Scientist: The target is a lipocalin-like domain-containing protein from Maribacter.

Target sequence: MRYLFPFLFVMLLGCTDDDLNGDVIIHDIIGKWQLEATKISPGGIVDWTFVDDGVVYEFSKDGTLQLSKWEGCKAPVNGTFAIGEERLYLRFLCNSELYEPVYLISFEESKLILGFLGCIEECSYRFKKID

Starting minibinder: DEEERLRRALRRLRREFNRFMEEGDIESFLKAVREARRLMKNRKLKVYLMRIEVILEQRGKDPEGMEMIAEIFERFLEALEAQ

In silico complex, binder last:
């Protein structure tokens, strides 16, 4: 609630910048991203855990997706993606079964942060840009 | 005014959650979840609502899905009262 801050008067001078860093734009995700850390909480506060040789996600301008691996699937895994309302929707086949995981998507210090929305607890994945 | 709309959305959300758990009314509960999510400014609370929304859309009222939704909703209410 921005009631104490008269945003109508500030929108003329100050409101133009603070929304740009919070929004995810599909262009910002294009490219190759390698998993570098996970944060999976069983019920408490946890730190990021390093991942060695993490999976690579590749997002292309035409809406196609490639995963370098996915547990139980023949690699590489090909599919599609879409972004809407801060969520990343993936769609791919693994052994002829359809998978459609949905993630909360955000950026922190140029890292891509995906939060799996099928978890009751925190299941977060941090990716570094590799291209 | 904006705070009042959120307050009404949260009352509707609690009511429709109870109906979902008792009667399995998916559509009314999903609508209430979406409205509350769009009005919610607190990011942590908004994420709880996003989780409920996605699970409801993908699992409907299957028993495991309902159990997950109930647990997330309880945590949402606890977080809401802690602020």
């Amino acid at each position: 609630m921005r009631y104490l801050f008269p945003f109508l008067f500030v929108m003329l001078l100050g409101c133009t910048d603070d929304d740009l860093n919070g929004d995810v734009i599909i262009h910002d995700i294009i490219g190759k991203w390698q998993l570098e850390a996970t944060k999976i909480s069983p019920g408490g506060i946890v730190d990021w855990t390093f991942v060695d040789d993490g999976v690579v996600y590749e997002f292309s301008k035409d809406g196609t997706l490639q995963l370098s691996k996915w547990e139980g699937c023949k690699a590489p895994v090909n599919g599609t993606f879409a972004i809407g309302e801060e969520r990343l929707y993936l769609r791919f086949l693994c052994n002829s079964e359809l998978y459609e995981p949905v993630y909360l998507i955000s950026f922190e210090e140029s890292k891509l942060i995906l939060g799996f929305l099928g978890c009751i607890e925190e299941c977060s994945y941090r990716f570094k840009k590799i291209d | 005014d904006e705070e009042e709309r959120l307050r009404r959305a949260l009352r509707r959300l609690r009511r429709e959650f109870n109906r979902f758990m008792e009667e399995g009314d998916i559509e009314s509960f999903l609508k209430a979840v979406r409205e509350a999510r769009r009005l919610m400014k607190n990011r942590k609370l908004k994420v709880y609502l996003m989780r409920i929304e996605v699970i409801l859309e993908q699992r409907g009222k299957d028993p495991e899905g309902m159990e997950m939704i109930a647990e997330i909703f309880e945590r949402f209410l606890e977080a809401l009262e802690a602020q």

Colleague: Every structure and binding outcome here is a prediction, not a measurement.

Scientist: Are tyrosine in place of the binder's Glu3 and valine in place of its Arg51 bad news for binding?

Colleague: Yes, predicted binding suffers badly, and no reliable pose emerges. Glu3 had no steady contact, but Arg51 lay against the target's Leu117 and hydrogen-bonded to the backbone of Phe116 and Cys119. Valine's side chain cannot make those bonds, the likelier cause.

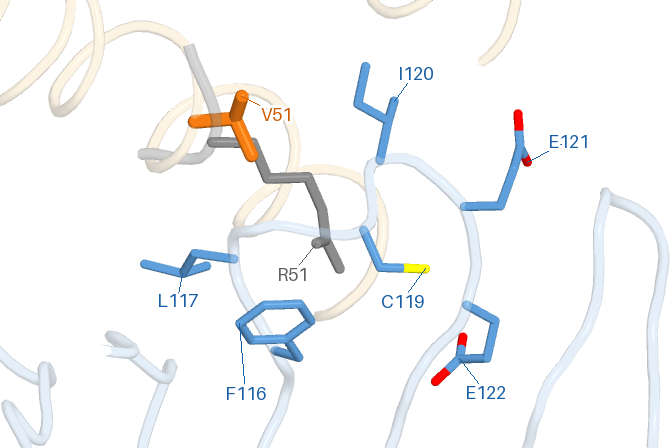
Valine in place of binder Arg51 near target Phe116, Leu117 and Cys119, with the old side chain gray, the new orange and target residues blue. In every panel, a dashed line is a polar contact in that particular model; the discussion ignores those that don't recur across predictions.

Scientist: Should tyrosine in place of Glu53, with arginine in place of Val54, count as a gain of binding?

Colleague: No, the predicted loss is large, with no trustworthy pose. Glu53 formed a salt bridge with the target's Arg87, and Val54 rested on its Val102 and Leu117. Removing that acid and putting a positive charge on a greasy patch could both hurt.

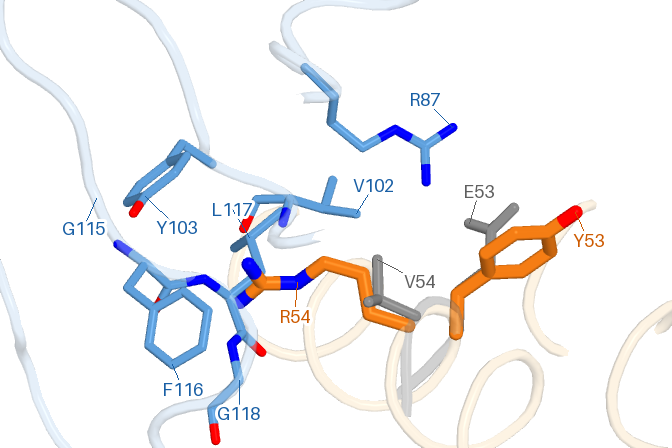
Tyrosine at 53 and arginine at 54, laid onto the earlier pose near target Arg87, Val102 and Leu117.

Scientist: With phenylalanine in place of Arg37 and valine in place of Ile55, is binding tighter or looser?

Colleague: Looser than the starting design, by prediction. Arg37 paired with the target's Glu85, despite lying near its like-charged Arg87; phenylalanine makes no steady contact. Position 55 grazes target Leu117 either way, while binder Met68 leaves target Ile120. The lost salt bridge plausibly matters.

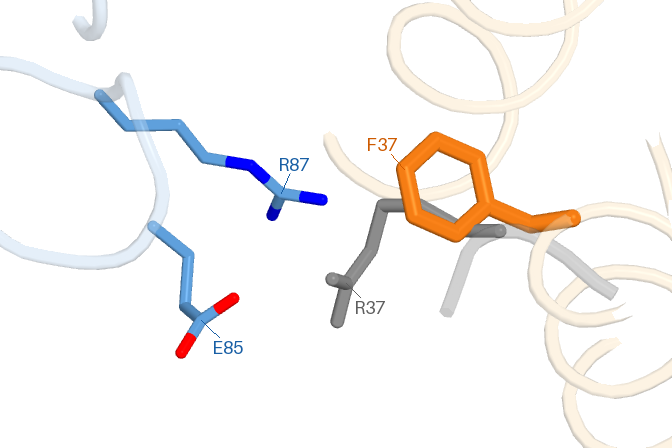
Phenylalanine in place of Arg37, with target Glu85 and Arg87.

Scientist: If I introduce isoleucine in place of Val47 and lysine in place of Arg51, does binding go down?

Colleague: No, it is predicted to rise, making this the best design so far, so both mutations stay. The longer isoleucine settles on the target's Leu104, which valine only brushed. Lysine still lies on target Leu117 and bonds to the backbone of Cys119, with Glu121 replacing Phe116 as a partner. Binder Tyr48 gains a hydrogen bond to target Glu121, and binder Arg75 to the backbone of target Pro42. Neither mutation alone can take the credit.

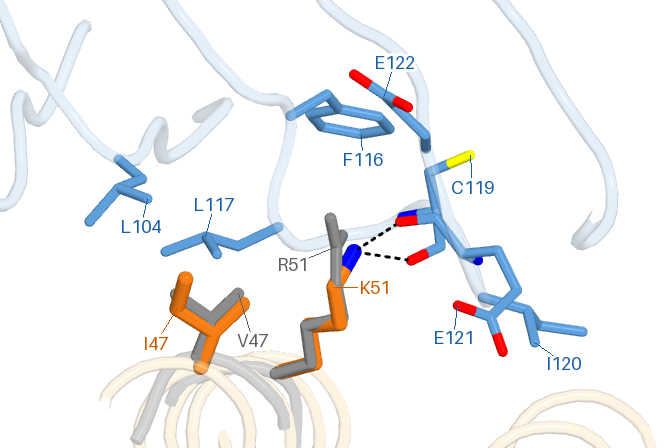
Isoleucine at 47 and lysine at 51, with target Leu104, Leu117, Cys119 and Glu121.

Scientist: Should I expect methionine in place of Arg37 and asparagine in place of Ile47 to leave binding intact?

Colleague: Expect it to fall far below the best design so far. Methionine loses the salt bridge to target Glu85 and only skims Arg87. Polar asparagine hardly reaches target Leu104, which probably prefers a hydrocarbon partner. A new bond from binder Lys51 to the target's Phe116 backbone apparently cannot compensate.

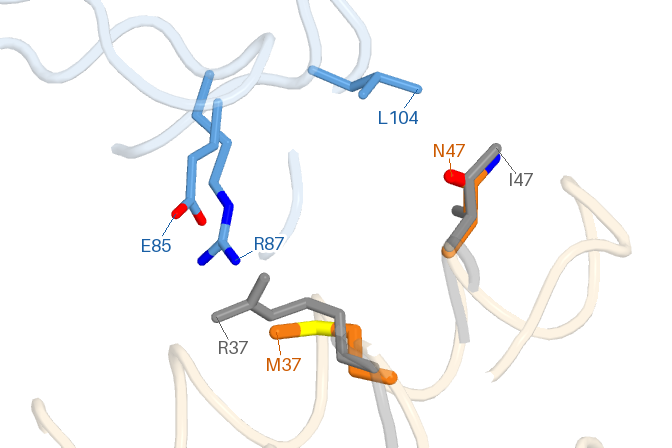
Methionine at 37 and asparagine at 47, with target Glu85, Arg87 and Leu104.

Scientist: Do asparagine in place of Lys51 and isoleucine in place of Val54 do anything to binding?

Colleague: Yes, they greatly weaken it in the model, and the pose shifts. Asparagine bonds to the target's Leu117 backbone and touches Ile120, but loses Cys119 and Glu121, perhaps for lack of reach. Isoleucine leaves the target's Val102 and Leu117 for its Arg87.

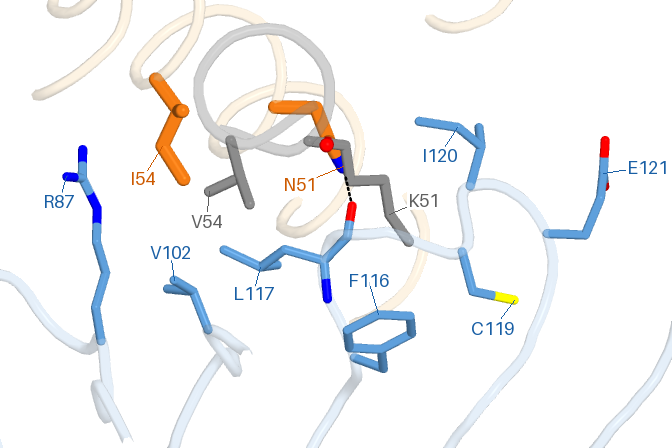
Asparagine at 51 and isoleucine at 54, with target Arg87, Val102, Leu117 and Cys119.

Scientist: Is glutamate in place of Lys51, plus valine in place of Glu53, bad news?

Colleague: Yes, predicted binding suffers severely, with no dependable pose. Glutamate cannot donate lysine's hydrogen bonds to the target backbone and may be repelled by target Glu121. Valine cannot form the salt bridge with target Arg87. Either could be responsible.

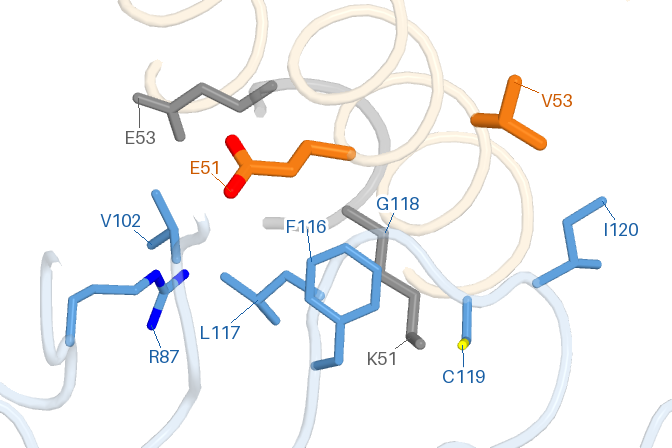
Glutamate at 51 and valine at 53, with target Arg87, Leu117 and Cys119.

Scientist: Is arginine in place of Lys51, with phenylalanine in place of Val54, a gain-of-binding mutant?

Colleague: No, it loses heavily in the prediction. Arginine bonds extensively to the target backbone, from Phe116 to Glu121, and phenylalanine still contacts Val102 and Leu117. But the pose moves, separating binder Arg43 from target Glu86 and binder Tyr48 from target Glu121. The ring may be too bulky for valine's spot.

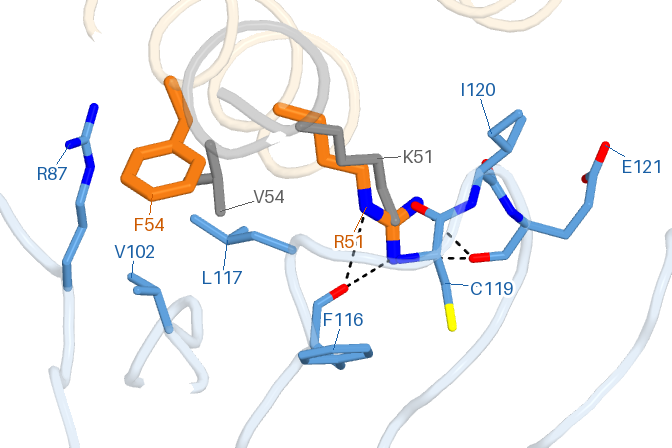
Arginine at 51 and phenylalanine at 54, with target Val102, Leu117 and Cys119.

Scientist: Do phenylalanine in place of Ile47 and histidine in place of Gln58 tighten or loosen binding?

Colleague: They are expected to loosen it. The ring spreads from target Leu104 onto Gly115, Phe116 and Leu117, but the binder shifts and its Val54 leaves target Val102. Histidine also loses glutamine's hydrogen bond to the target's Glu100 backbone. Extra contact at one spot may cost the fit elsewhere.

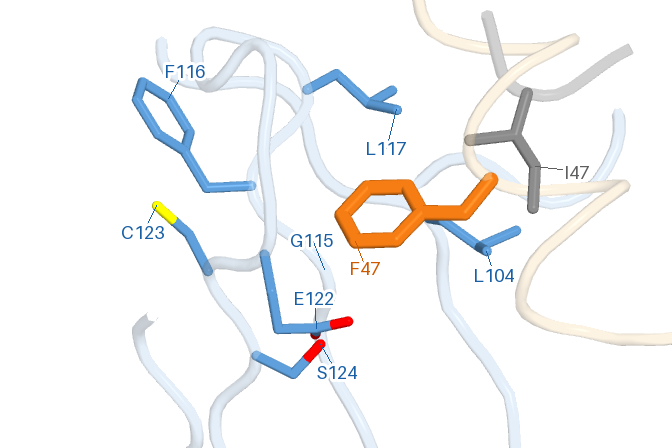
Phenylalanine in place of Ile47, with target Leu104, Gly115, Phe116 and Leu117.

Scientist: If I put aspartate in place of Glu71 and glutamine in place of Arg75, does binding drop?

Colleague: Yes, computed binding drops. Both original residues, on the fourth helix, covered target Ile120; their shorter replacements scarcely reach it. Glutamine also gives up arginine's salt bridge to target Glu121 and its bond to the Pro42 backbone. Length and charge both seem useful here.

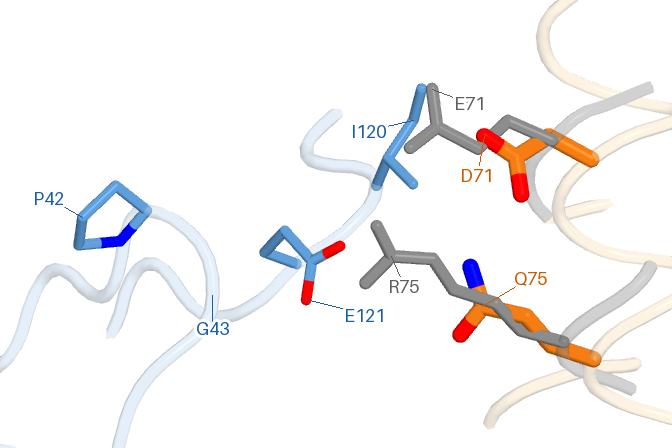
Aspartate at 71 and glutamine at 75, with target Pro42, Ile120 and Glu121.

Scientist: Should tryptophan in place of Ile47 and arginine in place of Tyr48 change binding?

Colleague: Yes, much for the worse, as modelled. Tryptophan reaches beyond target Leu104 to Ser106, Ile113 and their neighbours, and the pose shifts, again taking binder Val54 off target Val102. That suggests large rings fit poorly at 47. Arginine makes no steady contact, whereas tyrosine leaned on and hydrogen-bonded to target Glu121.

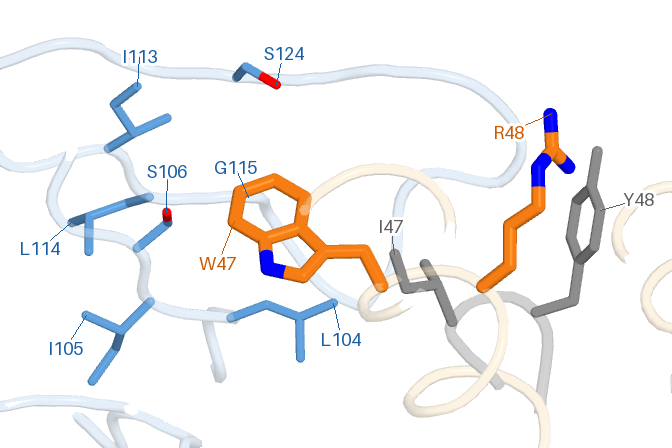
Tryptophan at 47 and arginine at 48, with target Leu104, Ser106 and Ile113.

Scientist: Do aspartate in place of Glu53 and lysine in place of Arg75 affect binding at all?

Colleague: Yes, predicted binding weakens, although both charges are kept. Aspartate appears too short to bridge to target Arg87. Lysine retains the contacts with target Ile120 and Glu121, salt bridge included, but loses the bond to the Pro42 backbone.

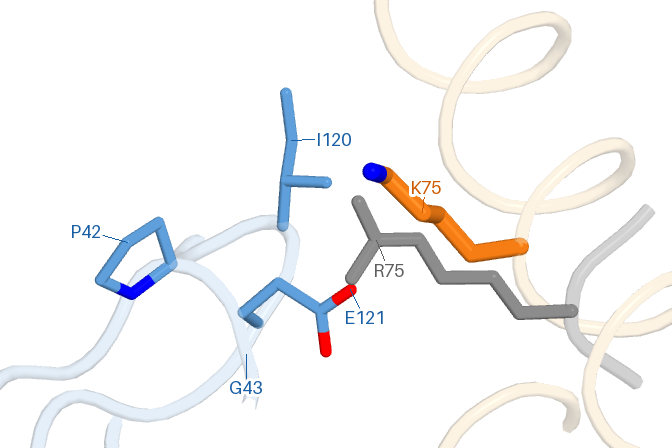
Lysine in place of Arg75, with target Pro42, Ile120 and Glu121.

Scientist: Are isoleucine in place of Arg38 and lysine in place of Arg43 bad news?

Colleague: No, the prediction is about neutral, so the best design so far stands. Arg38 only grazed target Glu85, while Arg43 had a salt bridge with target Glu86. Neither replacement makes steady contact, so that bridge looks dispensable.

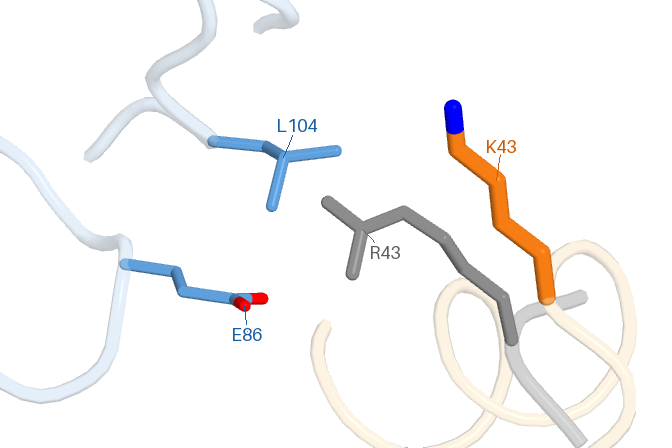
Lysine in place of Arg43, with target Glu86 and Leu104.

Scientist: Should leucine in place of Lys51, with phenylalanine in place of Glu71, be considered a gain?

Colleague: No, it is a large predicted loss, with a displaced pose. Leucine forfeits the bonds to the target's Cys119 and Glu121 backbone and hardly meets Leu117. Phenylalanine only brushes target Ile120, where glutamate sat snugly. Hydrophobic neighbours evidently do not guarantee that a greasier side chain fits.

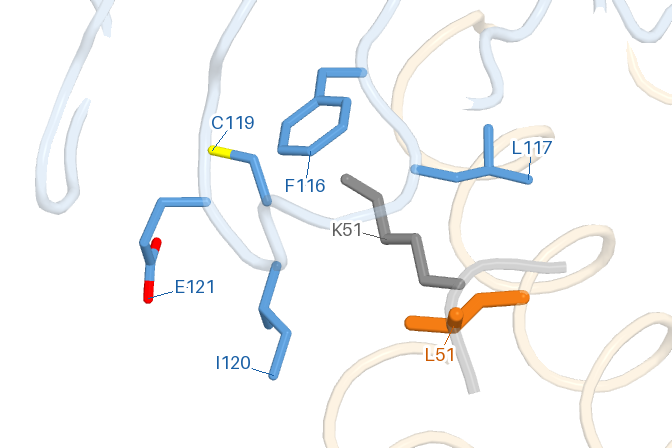
Leucine in place of Lys51, with target Leu117, Cys119 and Glu121.

Scientist: With glycine in place of Ser28 and arginine in place of Lys51, is binding tighter or looser?

Colleague: Looser, the model says, and the contacts don't explain why. Arginine keeps lysine's target partners, Leu117, Cys119 and Glu121, and position 28 has no steady contact either way. Glycine might destabilize the second helix, or lysine might simply fit better.

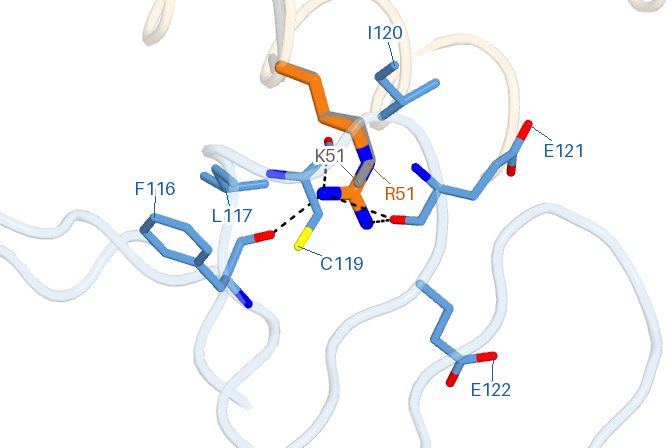
Arginine in place of Lys51 near target Leu117, Cys119 and Glu121, with the old binder laid onto the new pose.

Scientist: If I introduce lysine in place of Arg38 and alanine in place of Leu45, does binding go down?

Colleague: No, predicted binding goes up, and both mutations carry forward in the new best design so far. Position 38 still only skims target Glu85, and 45 makes no steady contact. The effect seems indirect: binder Lys46 gains a salt bridge with target Glu86, and binder Lys51 now also rests on target Ile120.

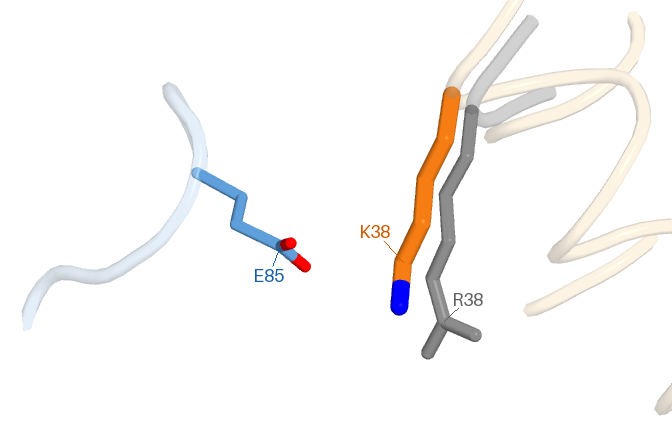
Lysine in place of Arg38, with target Glu85.

Scientist: Should I expect histidine in place of Tyr48 and tyrosine in place of Met50 to leave binding intact?

Colleague: No, expect a steep decline. Histidine loses tyrosine's hold on target Glu121. Met50 nestled among the target's Glu86, Leu104 and Leu117; its replacement keeps both leucines, touches Arg87 and adds hydrogen bonds to Glu86 and the Glu85 backbone. Yet the binder's Lys46 salt bridge disappears, and its Lys51 and Arg75 no longer pack against target Ile120. Those losses probably outweigh the gains.

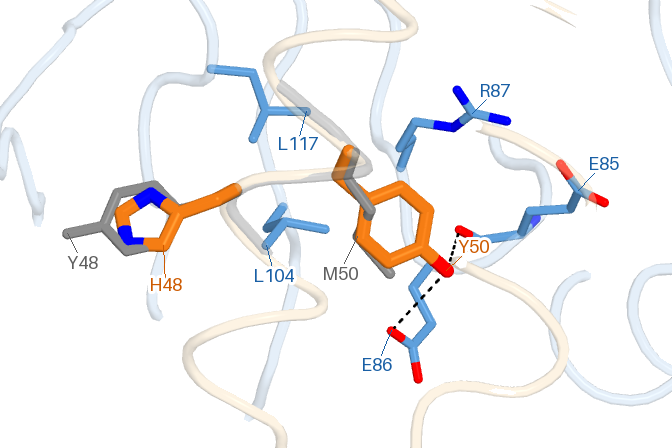
Histidine at 48 and tyrosine at 50 near target Glu86, Leu104 and Leu117, with the old binder laid onto the new pose.

Scientist: Do phenylalanine in place of Arg43 and glycine in place of Glu53 do anything to binding?

Colleague: Yes, they weaken predicted binding drastically, leaving no credible pose. Neither can keep the salt bridges, to target Glu86 and Arg87 respectively. Losing the Arg43 bridge was tolerated earlier, so Glu53 is the stronger suspect, though glycine could also loosen the helix.

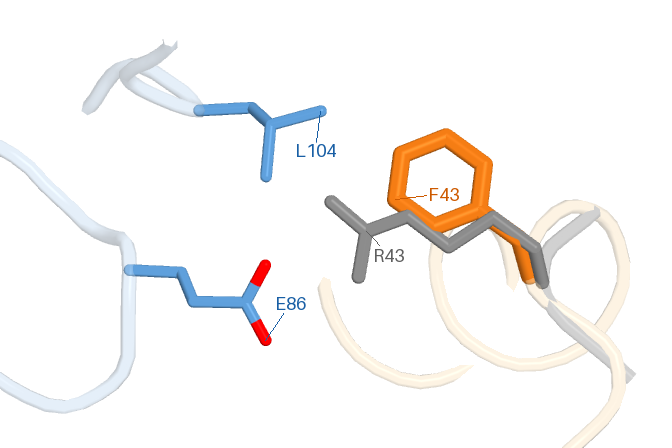
Phenylalanine in place of Arg43, laid onto the earlier pose near target Glu86 and Leu104.

Scientist: Which design is best overall?

Colleague: The one carrying Lys38, Ala45, Ile47 and Lys51. It is predicted to bind far better than the start, with a confidently modelled interface.

Final sequence: DEEERLRRALRRLRREFNRFMEEGDIESFLKAVREARKLMKNRKAKIYLMKIEVILEQRGKDPEGMEMIAEIFERFLEALEAQ

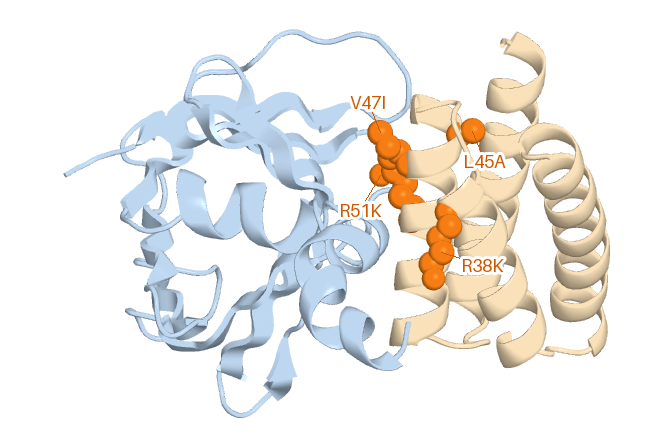
The final complex, with the target pale blue, the binder pale orange and side chains that differ from the start as orange spheres.

Scientist: What does this target want from a binder?

Colleague: Mutations came in pairs, so individual preferences are inferences. The predictions favor a third helix with modest hydrophobic side chains, Ile47, Met50 and Val54, over the target's Val102, Leu104 and Leu117. Position 51 suits a long, positive hydrogen-bond donor, lysine in the best design, facing the target backbone around Cys119. Around that core, they favor binder Glu53 for target Arg87, Tyr48 and Arg75 for target Glu121, and Gln58 for the target's Glu100 backbone. Positive residues at 37 and 46 meet target Glu85 and Glu86, while the fourth helix's Met68, Glu71, Ile72 and Arg75 cover target Ile120.

The predictions argue against large rings at 47, 50 or 54, asparagine at 47, arginine at 54, uncharged or acidic residues at 51, and shortening or neutralizing Glu53 or Arg75.